# Editing a nanobody against an exonuclease domain-containing protein

The target was an exonuclease domain-containing protein from Betaproteobacteria.

Target sequence: MKPILFYDTETTGLPQWKLPSDDPLQPHITQLAAELVDEDTGDVLDSMDVLIQPDGWTIPDDVAELTGITTERAAEFGVPLAQAMDSFLNLWAQVGLRVGHNEPFDARMVRIELMRVIGEGAADAWKEGAAFCTCSNSTKLVNLPPTERMLAAGKKNAKPPNLAEAFEFFTGRKLEGAHNAMVDVAGCRAVYFGILRHREAA

Starting nanobody (numbered sequentially, not by an antibody scheme): EVQLVESGGGVVQPGRSLRLSCAASGFTVSDAFMHWVRQAPGKGLEWIGNILFGVRKNYNPSLKSLVTISRDDSTNTLYLQMNSLRAEDTAIYYCARQRAGFGEFDYWGKGTLVTVSS

Co-folded model of the target and the binder:
């Protein structure tokens, strides 16, 4: 059995990459979803899907419209951040690899929240953990043309695929319900195994 | 240099309790993933439980009612409390550090032998 972790976050906004992880301007995770998966069989061994209870913060209206997660819904149905991180660390402790689509985004968000609930030692350990980004590992395979904005900036490389684009390439189907974290976790899982299968056929 | 040294093993009668210690040096136990694992004679390794970042604990479901993991930050020491000991609990008991975010245990103690015998 070779367990791996697929995970995804919904957030109040984008991480402030130029600011420290403990900066009060950093955003908050609003939904944390993960699957513990046996890489050999593809079986989902365990999972979590939780909303995070707001604690001194709100979810902007535009983010709530996009994700379907309002401040009111997160307050009513969410769990405390410390409880969510406890469950997540329990899954992560069982694996030798974590996987996400555009994984550096989600990794930074988890690091920010670990700084809030535990401290720098835990956050540093998380940063050093083994990770696989399905976005970067599928960019050449999916081979989307550069956008007009990329060309205007002098970039002729393939466009990094979003999850829906990568999912469609490897499965032939449209990803239904994007921006639901659990849907995105399952989509990321499909892309991961699509990448592995493509590499084996080469 | 990372070192883990277990102690507290010995011969104990069935039904009794025993507390094992794991003294750590070269790192802080509360900044790491720490595990207790045992190996009965002629058997494979059996995971007992862990403590993640000094606060979050998980146990092997078959042992959950019989064991408790704790730590003391002032001495940088991990503990395993075992209750209602049975002959099948006879084993070498190890503490180990898991390399966080990887599937491997990167440091092991030498182990301490517990013999449960009338």
């Amino acid at each position: 059995m070779k367990p791996i972790l697929f995970y995804d976050t919904e957030t109040t906004g984008l991480p402030q990459w130029k600011l420290p992880s403990d900066d009060p301007l950093q955003p908050h995770i609003t939904q944390l979803a993960a699957e513990l998966v046996d890489e050999d069989t593809g079986d989902v061994l365990d999972s979590m899907d939780v909303l995070i209870q707001p604690d001194g913060w709100t979810i902007p209206d535009d983010v709530a419209e996009l994700t379907g997660i309002t401040t009111e819904r997160a307050a009513e149905f969410g769990v405390p951040l410390a409880q969510a991180m406890d469950s997540f660390l329990n899954l992560w402790a069982q694996v030798g690899l974590r996987v996400g689509h555009n994984e550096p985004f989600d990794a930074r968000m988890v690091r920010i929240e670990l700084m809030r609930v535990i401290g720098e030692g835990a956050a540093d350990a998380w940063k050093e953990g083994a990770a696989f980004c399905t976005c970067s590992n599928s960019t050449k395979l999916v081979n989307l043309p550069p956008t007009e904005r990329m060309l205007a900036a002098g970039k002729k490389n393939a466009k990094p695929p979003n999850l829906a684009e990568a999912f469609e390439f490897f499965t032939g189907r449209k990803l239904e319900g994007a921006h639901n974290a659990m849907v995105d976790v399952a989509g990321c899982r499909a892309v991961y195994f699509g990448i592995l299968r493509h590499r084996e056929a080469a | 240099e990372v070192q883990l040294v277990e102690s507290g093993g010995g011969v104990v009668q069935p039904g009794r309790s025993l507390r094992l210690s794991c003294a750590a040096s070269g790192f802080t136990v509360s900044d790491a993933f720490m595990h207790w694992v045992r190996q009965a004679p002629g058997k494979g390794l059996e995971w007992i439980g862990n403590i993640l970042f000094g606060v979050r604990k998980n146990y092997n479901p078959s042992l959950k009612s019989l064991v408790t993991i704790s730590r003391d930050d002032s001495t940088n020491t991990l503990y395993l409390q075992m209750n209602s000991l049975r002959a099948e609990d006879t084993a070498i008991y190890y503490c180990a550090r898991q390399r966080a975010g990887f599937g491997e245990f990167d440091y092991w103690g030498k182990g301490t032998l517990v013999t449960v015998s009338s």

All structures and effects described here are computed predictions, and none was tested experimentally.

## 1. F33L and L52W

Compared with the starting sequence, the binder carrying F33L and L52W showed a large loss of predicted affinity. Binder Phe33 (CDR1) had rested on target Trp92 and Ala93, and binder Leu52 (CDR2) on target Leu89 and Ala93. The candidate could not be placed reliably on the target. Shrinking one side chain while enlarging the other may have spoiled the fit against this hydrophobic helical surface.

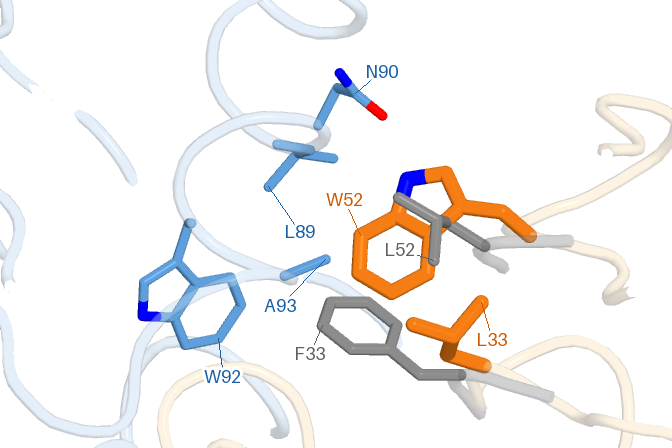
F33L and L52W, with old side chains in gray, new ones in orange, and target Leu89, Asn90, Trp92 and Ala93 in blue. Throughout, dashed lines are the polar contacts of just the one model drawn; some don't hold up in repeat predictions, and the text doesn't count them.

## 2. D31Y and Q98D

D31Y and Q98D, when placed in the parent sequence, shifted predicted binding very unfavorably. Binder Asp31 (CDR1) had lain against target Gly121, while binder Gln98 (CDR3) had hydrogen-bonded to the backbone of target Ala93. No dependable binding mode emerged. Aspartate is shorter than glutamine and lacks its amide donor, which could have cost that bond, although the edits were not separated.

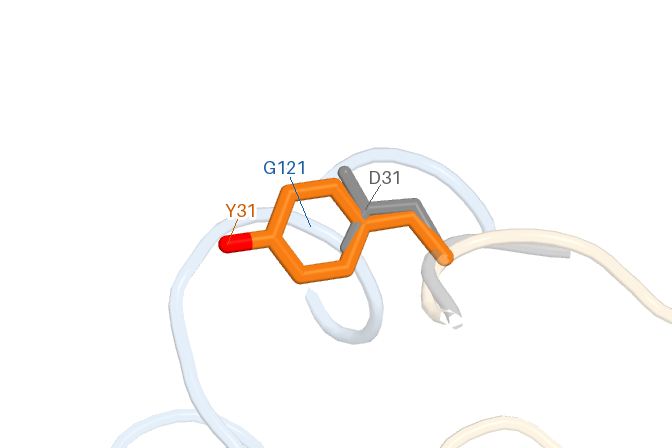
D31Y near target Gly121, with the candidate superimposed on the parent's pose.

## 3. R56Y

Swapping in R56Y was predicted to make the nanobody a stronger binder. Binder Arg56 (CDR2) had formed a salt bridge with target Asp86. Tyrosine instead packed against target Met85, Asp86, Leu89 and Ile118 and hydrogen-bonded to the backbone of target Ala82. Covering this largely nonpolar patch with an anchored ring apparently outweighed the lost charge pair. The edit was carried forward.

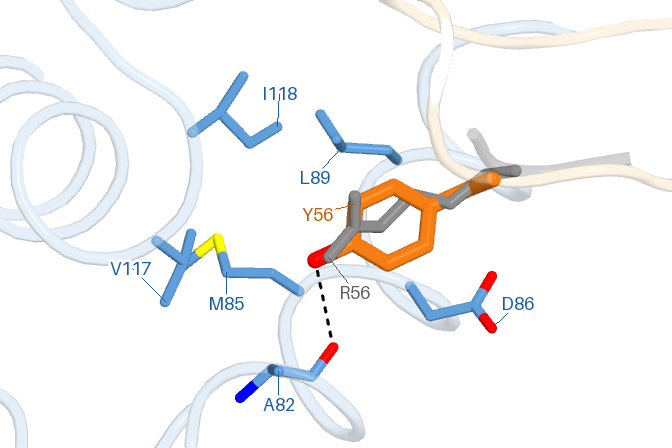
R56Y among target Ala82, Met85, Asp86, Leu89 and Ile118.

## 4. Y56F and G101N

The Y56F and G101N variant, set against the parent sequence, was a much weaker predicted binder. Binder Phe56 kept the tyrosine's packing but, lacking a hydroxyl, lost the hydrogen bond to target Ala82. In CDR3, Asn101 replaced a glycine that had only skimmed the target, bonding to the backbone of target Glu128 and touching Gly129. Other contacts shifted: binder Leu52 moved from target Ala93 to Asn90, and binder Phe102 left target Gly129. Either the missing hydroxyl or the loss of glycine's flexibility could have been responsible.

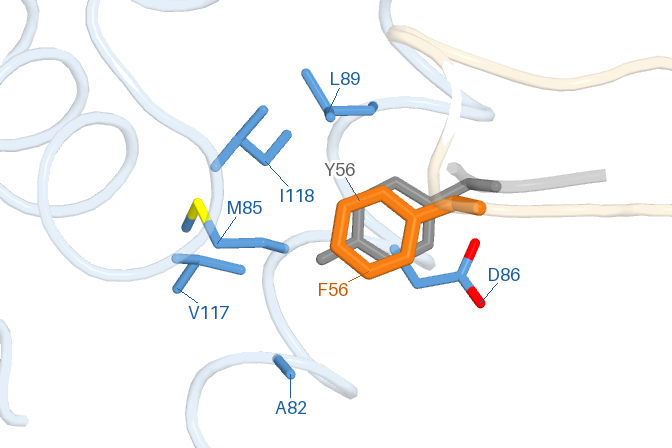
Y56F beside target Ala82, Met85, Asp86, Leu89, Val117 and Ile118.

## 5. F33P and Q98W

The modelled complex between the target and the F33P and Q98W variant was far less tight than the parent's, and its geometry was uncertain. Proline removed the binder ring that had covered target Trp92 and Ala93, while tryptophan put a bulky group where binder Gln98 had bonded to the target backbone. Both edits plausibly disturbed the fit around target Ala93.

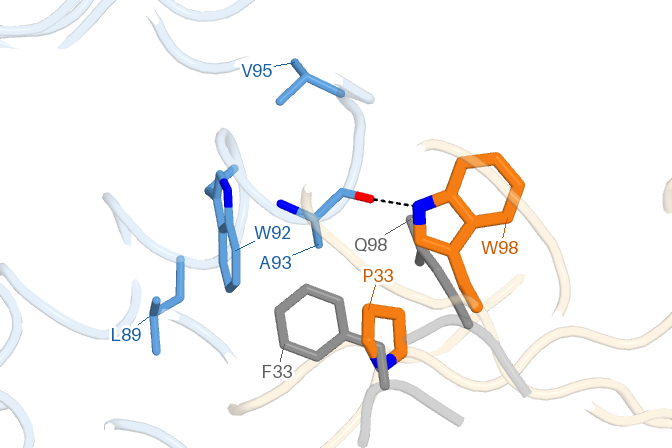
F33P and Q98W with target Leu89, Trp92, Ala93 and Val95.

## 6. F33H

Compared with the parent sequence, the binder carrying F33H showed a steep drop in predicted affinity and adopted no well-defined position on the target. This single edit isolated the importance of binder Phe33. Histidine is also aromatic, but it is smaller and more polar, suggesting that target Trp92 and Ala93 called for a nonpolar partner.

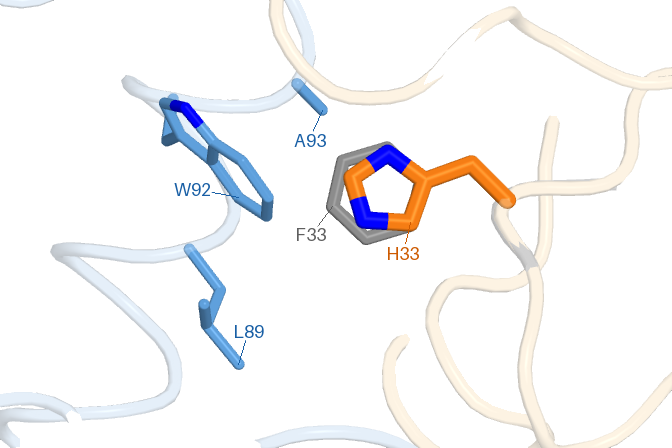
F33H facing target Leu89, Trp92 and Ala93.

## 7. D31Y and Y56R

Introducing D31Y and Y56R into the parent sequence shifted computed binding unfavorably. Binder Tyr31 reached target Ile118, Gly121 and Ala122, where aspartate had made only glancing contact. Binder Arg56 regained its salt bridge with target Asp86 but gave up the bond to Ala82 and the packing on Met85, Leu89 and Ile118. Binder Leu52 and Phe53 also lost target Leu89 and Ala125, respectively. The added CDR1 contacts apparently did not compensate for removing binder Tyr56.

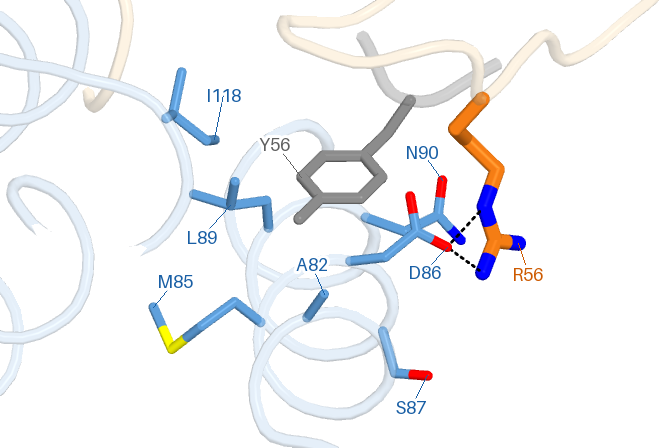
Y56R near target Ala82, Met85, Asp86, Leu89, Asn90 and Ile118.

## 8. Y56M and A100Y

Swapping in Y56M and A100Y left a far weaker predicted binder, with no trustworthy orientation on the target. Methionine offered neither the ring nor the hydroxyl of binder Tyr56. In CDR3, the small Ala100 had sat against target Trp92, where tyrosine may have been too large. The share of each edit remained unknown.

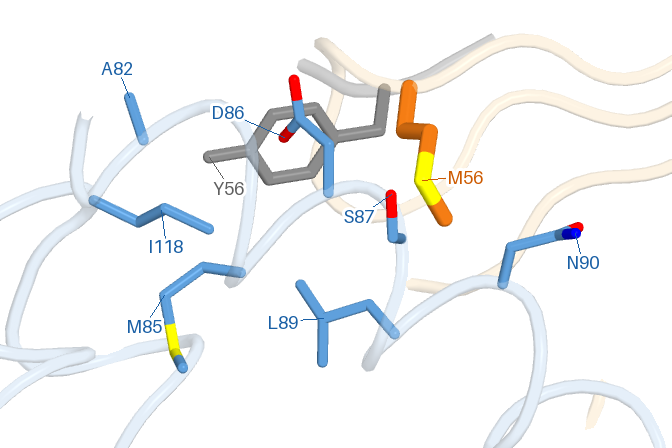
Y56M with target Ala82, Met85, Asp86, Leu89 and Ile118.

## 9. A100P and G103Y

Set against the parent sequence, the A100P and G103Y variant was a stronger predicted binder. Binder Pro100 retained the contact with target Trp92 and added Ala125. Binder Gly103 had only brushed target Val95 and Gly96, whereas Tyr103 packed against both, reached target Lys2 and Pro3, and hydrogen-bonded to the Pro3 backbone. Proline may have stiffened CDR3 while tyrosine widened the interface. Both edits were carried forward.

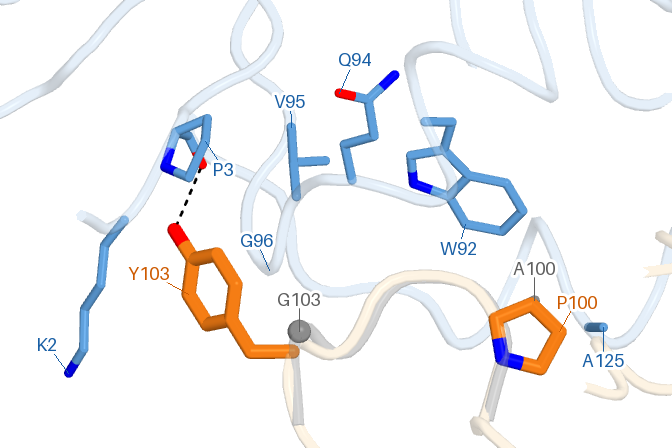
A100P and G103Y with target Lys2, Pro3, Trp92, Val95, Gly96 and Ala125.

## 10. F33Y and Y103D

The target and the F33Y and Y103D variant were predicted to associate much less tightly than the parent pair, and no reliable complex was obtained. F33Y added a polar hydroxyl near target Trp92 and Ala93. Y103D replaced the ring spanning target Lys2, Pro3, Val95 and Gly96 with a short, charged group. Either change could have undermined the packing.

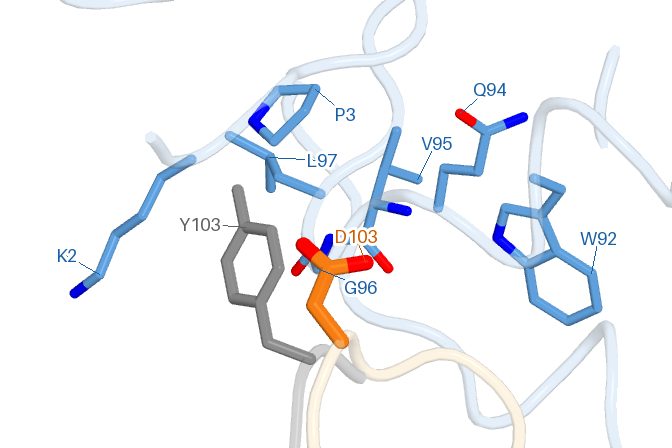
Y103D near target Lys2, Pro3, Val95 and Gly96, with the candidate overlaid on the parent's pose.

## 11. D31I

Compared with the parent sequence, the binder carrying D31I showed essentially no change in predicted affinity. Binder Asp31 had grazed target Gly121 and Ala125, and isoleucine settled against Gly121. The similar results for a charged and a hydrophobic residue suggested a peripheral position. The edit was not retained.

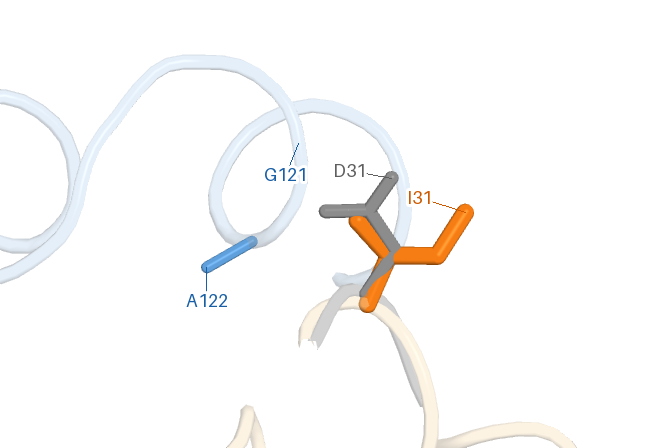
D31I beside target Gly121 and Ala122.

## 12. Y56R and Y103G

Y56R and Y103G, when placed in the parent sequence, moved predicted binding sharply downward. Binder Arg56 touched target Asp86 without forming a salt bridge, and binder Gly103 scarcely reached target Val95 and Gly96. The bonds to the backbones of target Ala82 and Pro3 disappeared along with the ring packing, consistent with the two tyrosines together supplying an important part of the interface.

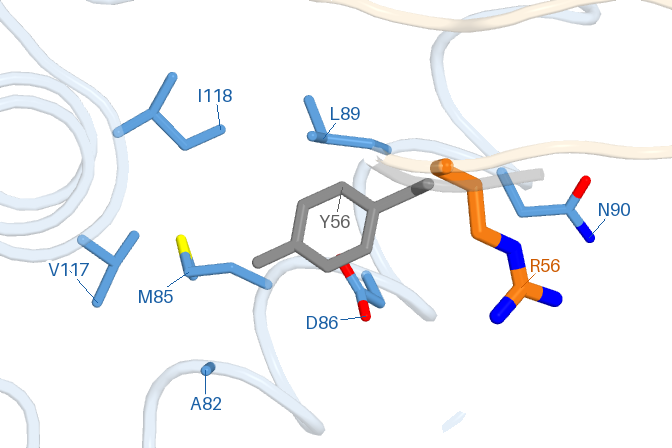
Y56R among target Ala82, Met85, Asp86, Leu89 and Ile118.

## 13. D31Y and F33W

Swapping in D31Y and F33W was predicted to leave a much weaker binder, and its placement was unresolved. Binder Asp31 had made only marginal contact and had tolerated isoleucine, so the likelier cause was the larger ring replacing binder Phe33 against target Trp92 and Ala93. However, D31Y was never tested alone and could have contributed.

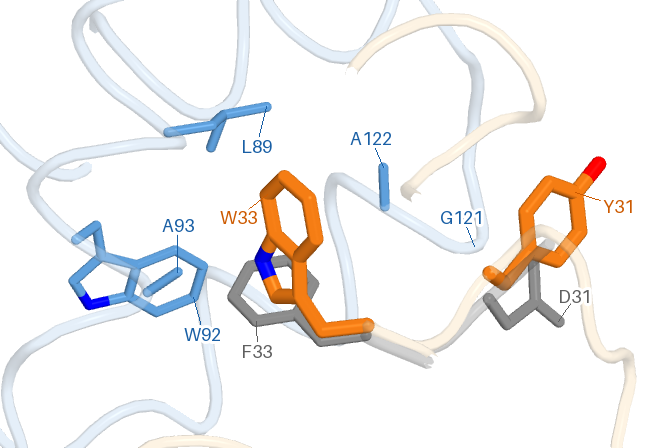
D31Y and F33W, superimposed on the parent's pose, with target Leu89, Trp92, Ala93, Gly121 and Ala122.

## 14. R99Q and F102L

The R99Q and F102L variant was a weaker predicted binder than the parent sequence. In CDR3, Arg99 had lightly touched target Glu128, whereas glutamine made no persistent contact. Binder Phe102 had skimmed target Val95, Gly96, Glu128 and Gly129, while leucine grazed only Val95. Such faint contacts did not clearly explain the loss, although removing a positive charge near target Glu128 may have mattered.

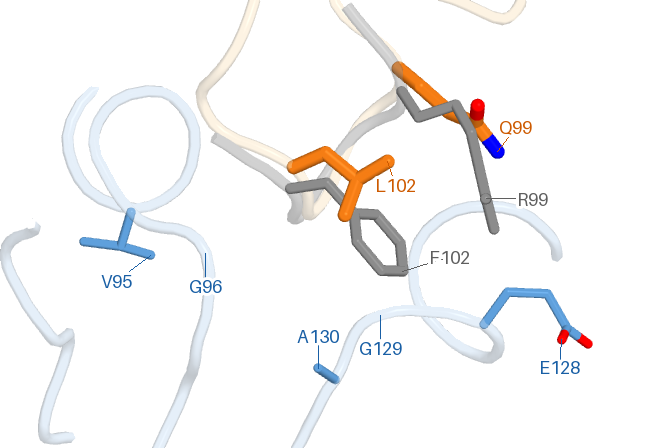
R99Q and F102L near target Val95, Gly96, Glu128, Gly129 and Ala130.

## 15. Q98M and R99K

The computed complex between the target and the Q98M and R99K variant was less tight than the parent's. Binder Met98 lost the hydrogen bond to target Ala93, and binder Lys99 kept the charge but had no lasting contact. Binder Tyr103 also lost its bond to target Pro3 and its packing on Lys2 and Gly96, although it and binder Phe102 gained other contacts. The loss of backbone hydrogen bonds may have loosened CDR3.

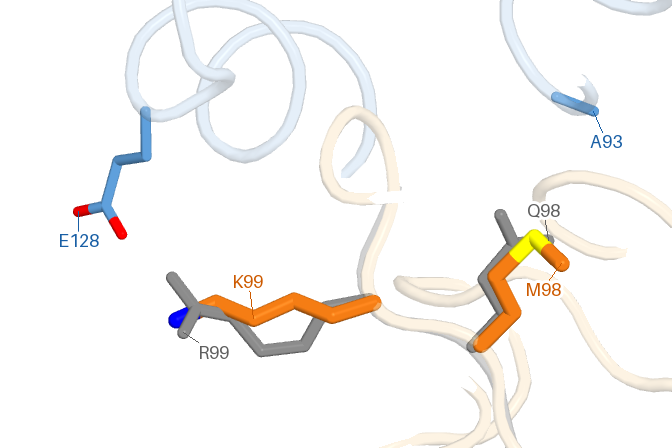
Q98M and R99K with target Ala93 and Glu128.

## 16. A32S and F102Y

Compared with the parent sequence, the binder carrying A32S and F102Y showed a gain in predicted affinity. Binder residue 32 (CDR1) made no stable target contact as alanine or serine. Where binder Phe102 had only brushed the surface, Tyr102 hydrogen-bonded to the backbone of target Glu128 and lay against Gly129 and Ala130. The added hydroxyl probably secured the ring on this loop, though an indirect effect of serine could not be excluded. Both edits were carried forward.

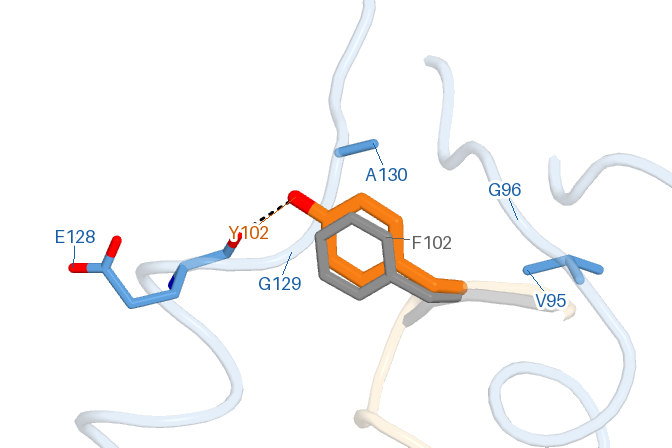
F102Y beside target Val95, Gly96, Glu128, Gly129 and Ala130.

## 17. G101L

G101L, when placed in the parent sequence, shifted modelled binding very unfavorably and left no convincing docked arrangement. Binder Gly101 had lain close to target Trp92, Val95, Gly96, Leu97, Gly129 and Ala130. Leucine may not have fitted there, or CDR3 may have needed a backbone shape accessible mainly to glycine. Either reading agreed with the earlier candidate containing G101N.

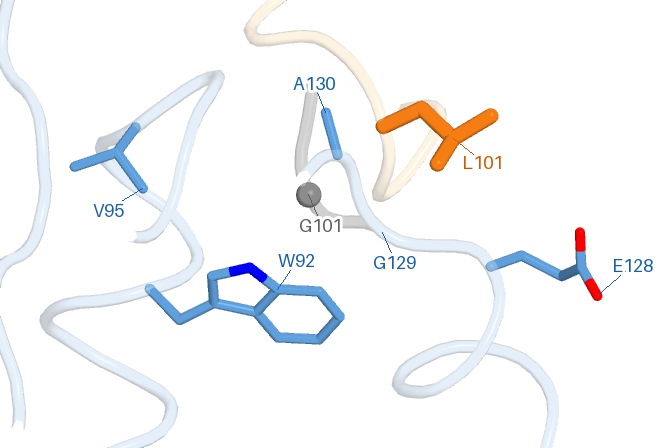
G101L with target Trp92, Val95, Glu128, Gly129 and Ala130.

## Final design and target preferences

The best design was candidate 16, which combined A32S, R56Y, A100P, F102Y and G103Y. It was predicted to bind far better than the starting nanobody, with a confidently modelled interface.

Final sequence: EVQLVESGGGVVQPGRSLRLSCAASGFTVSDSFMHWVRQAPGKGLEWIGNILFGVYKNYNPSLKSLVTISRDDSTNTLYLQMNSLRAEDTAIYYCARQRPGYYEFDYWGKGTLVTVSS

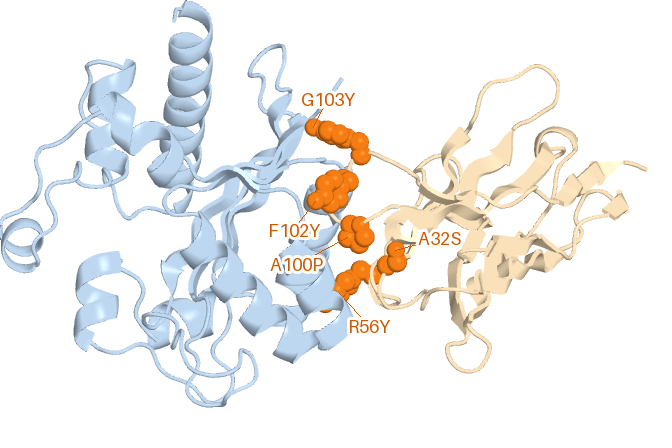
The whole final complex, with the target in pale blue, the binder in pale orange and side chains that differ from the start as orange spheres.

The predictions favored a hydrophobic core, formed by binder Phe33, Leu52 and Phe53, over the target's helical surface around Leu89, Trp92 and Ala93. Phenylalanine was preferred at binder position 33: every candidate replacing it fared far worse, although only histidine was tested alone. Beside this core, binder Asn58, which was never edited, bonded to target Asn90, and binder Gln98 to the backbone of target Ala93.

Around the core, the predictions favored tyrosines at binder positions 56, 102 and 103, which combined packing with hydrogen bonds to the target backbone at Ala82, Glu128 and Pro3, respectively. CDR3 did best with a compact proline at 100, glycine at 101, and Gln98 and Arg99 retained, while binder position 31 accepted aspartate or isoleucine. The predictions argued against changing the size or polarity of binder Phe33, adding large side chains at binder positions 100 or 101, and giving up hydrogen bonds to the target backbone.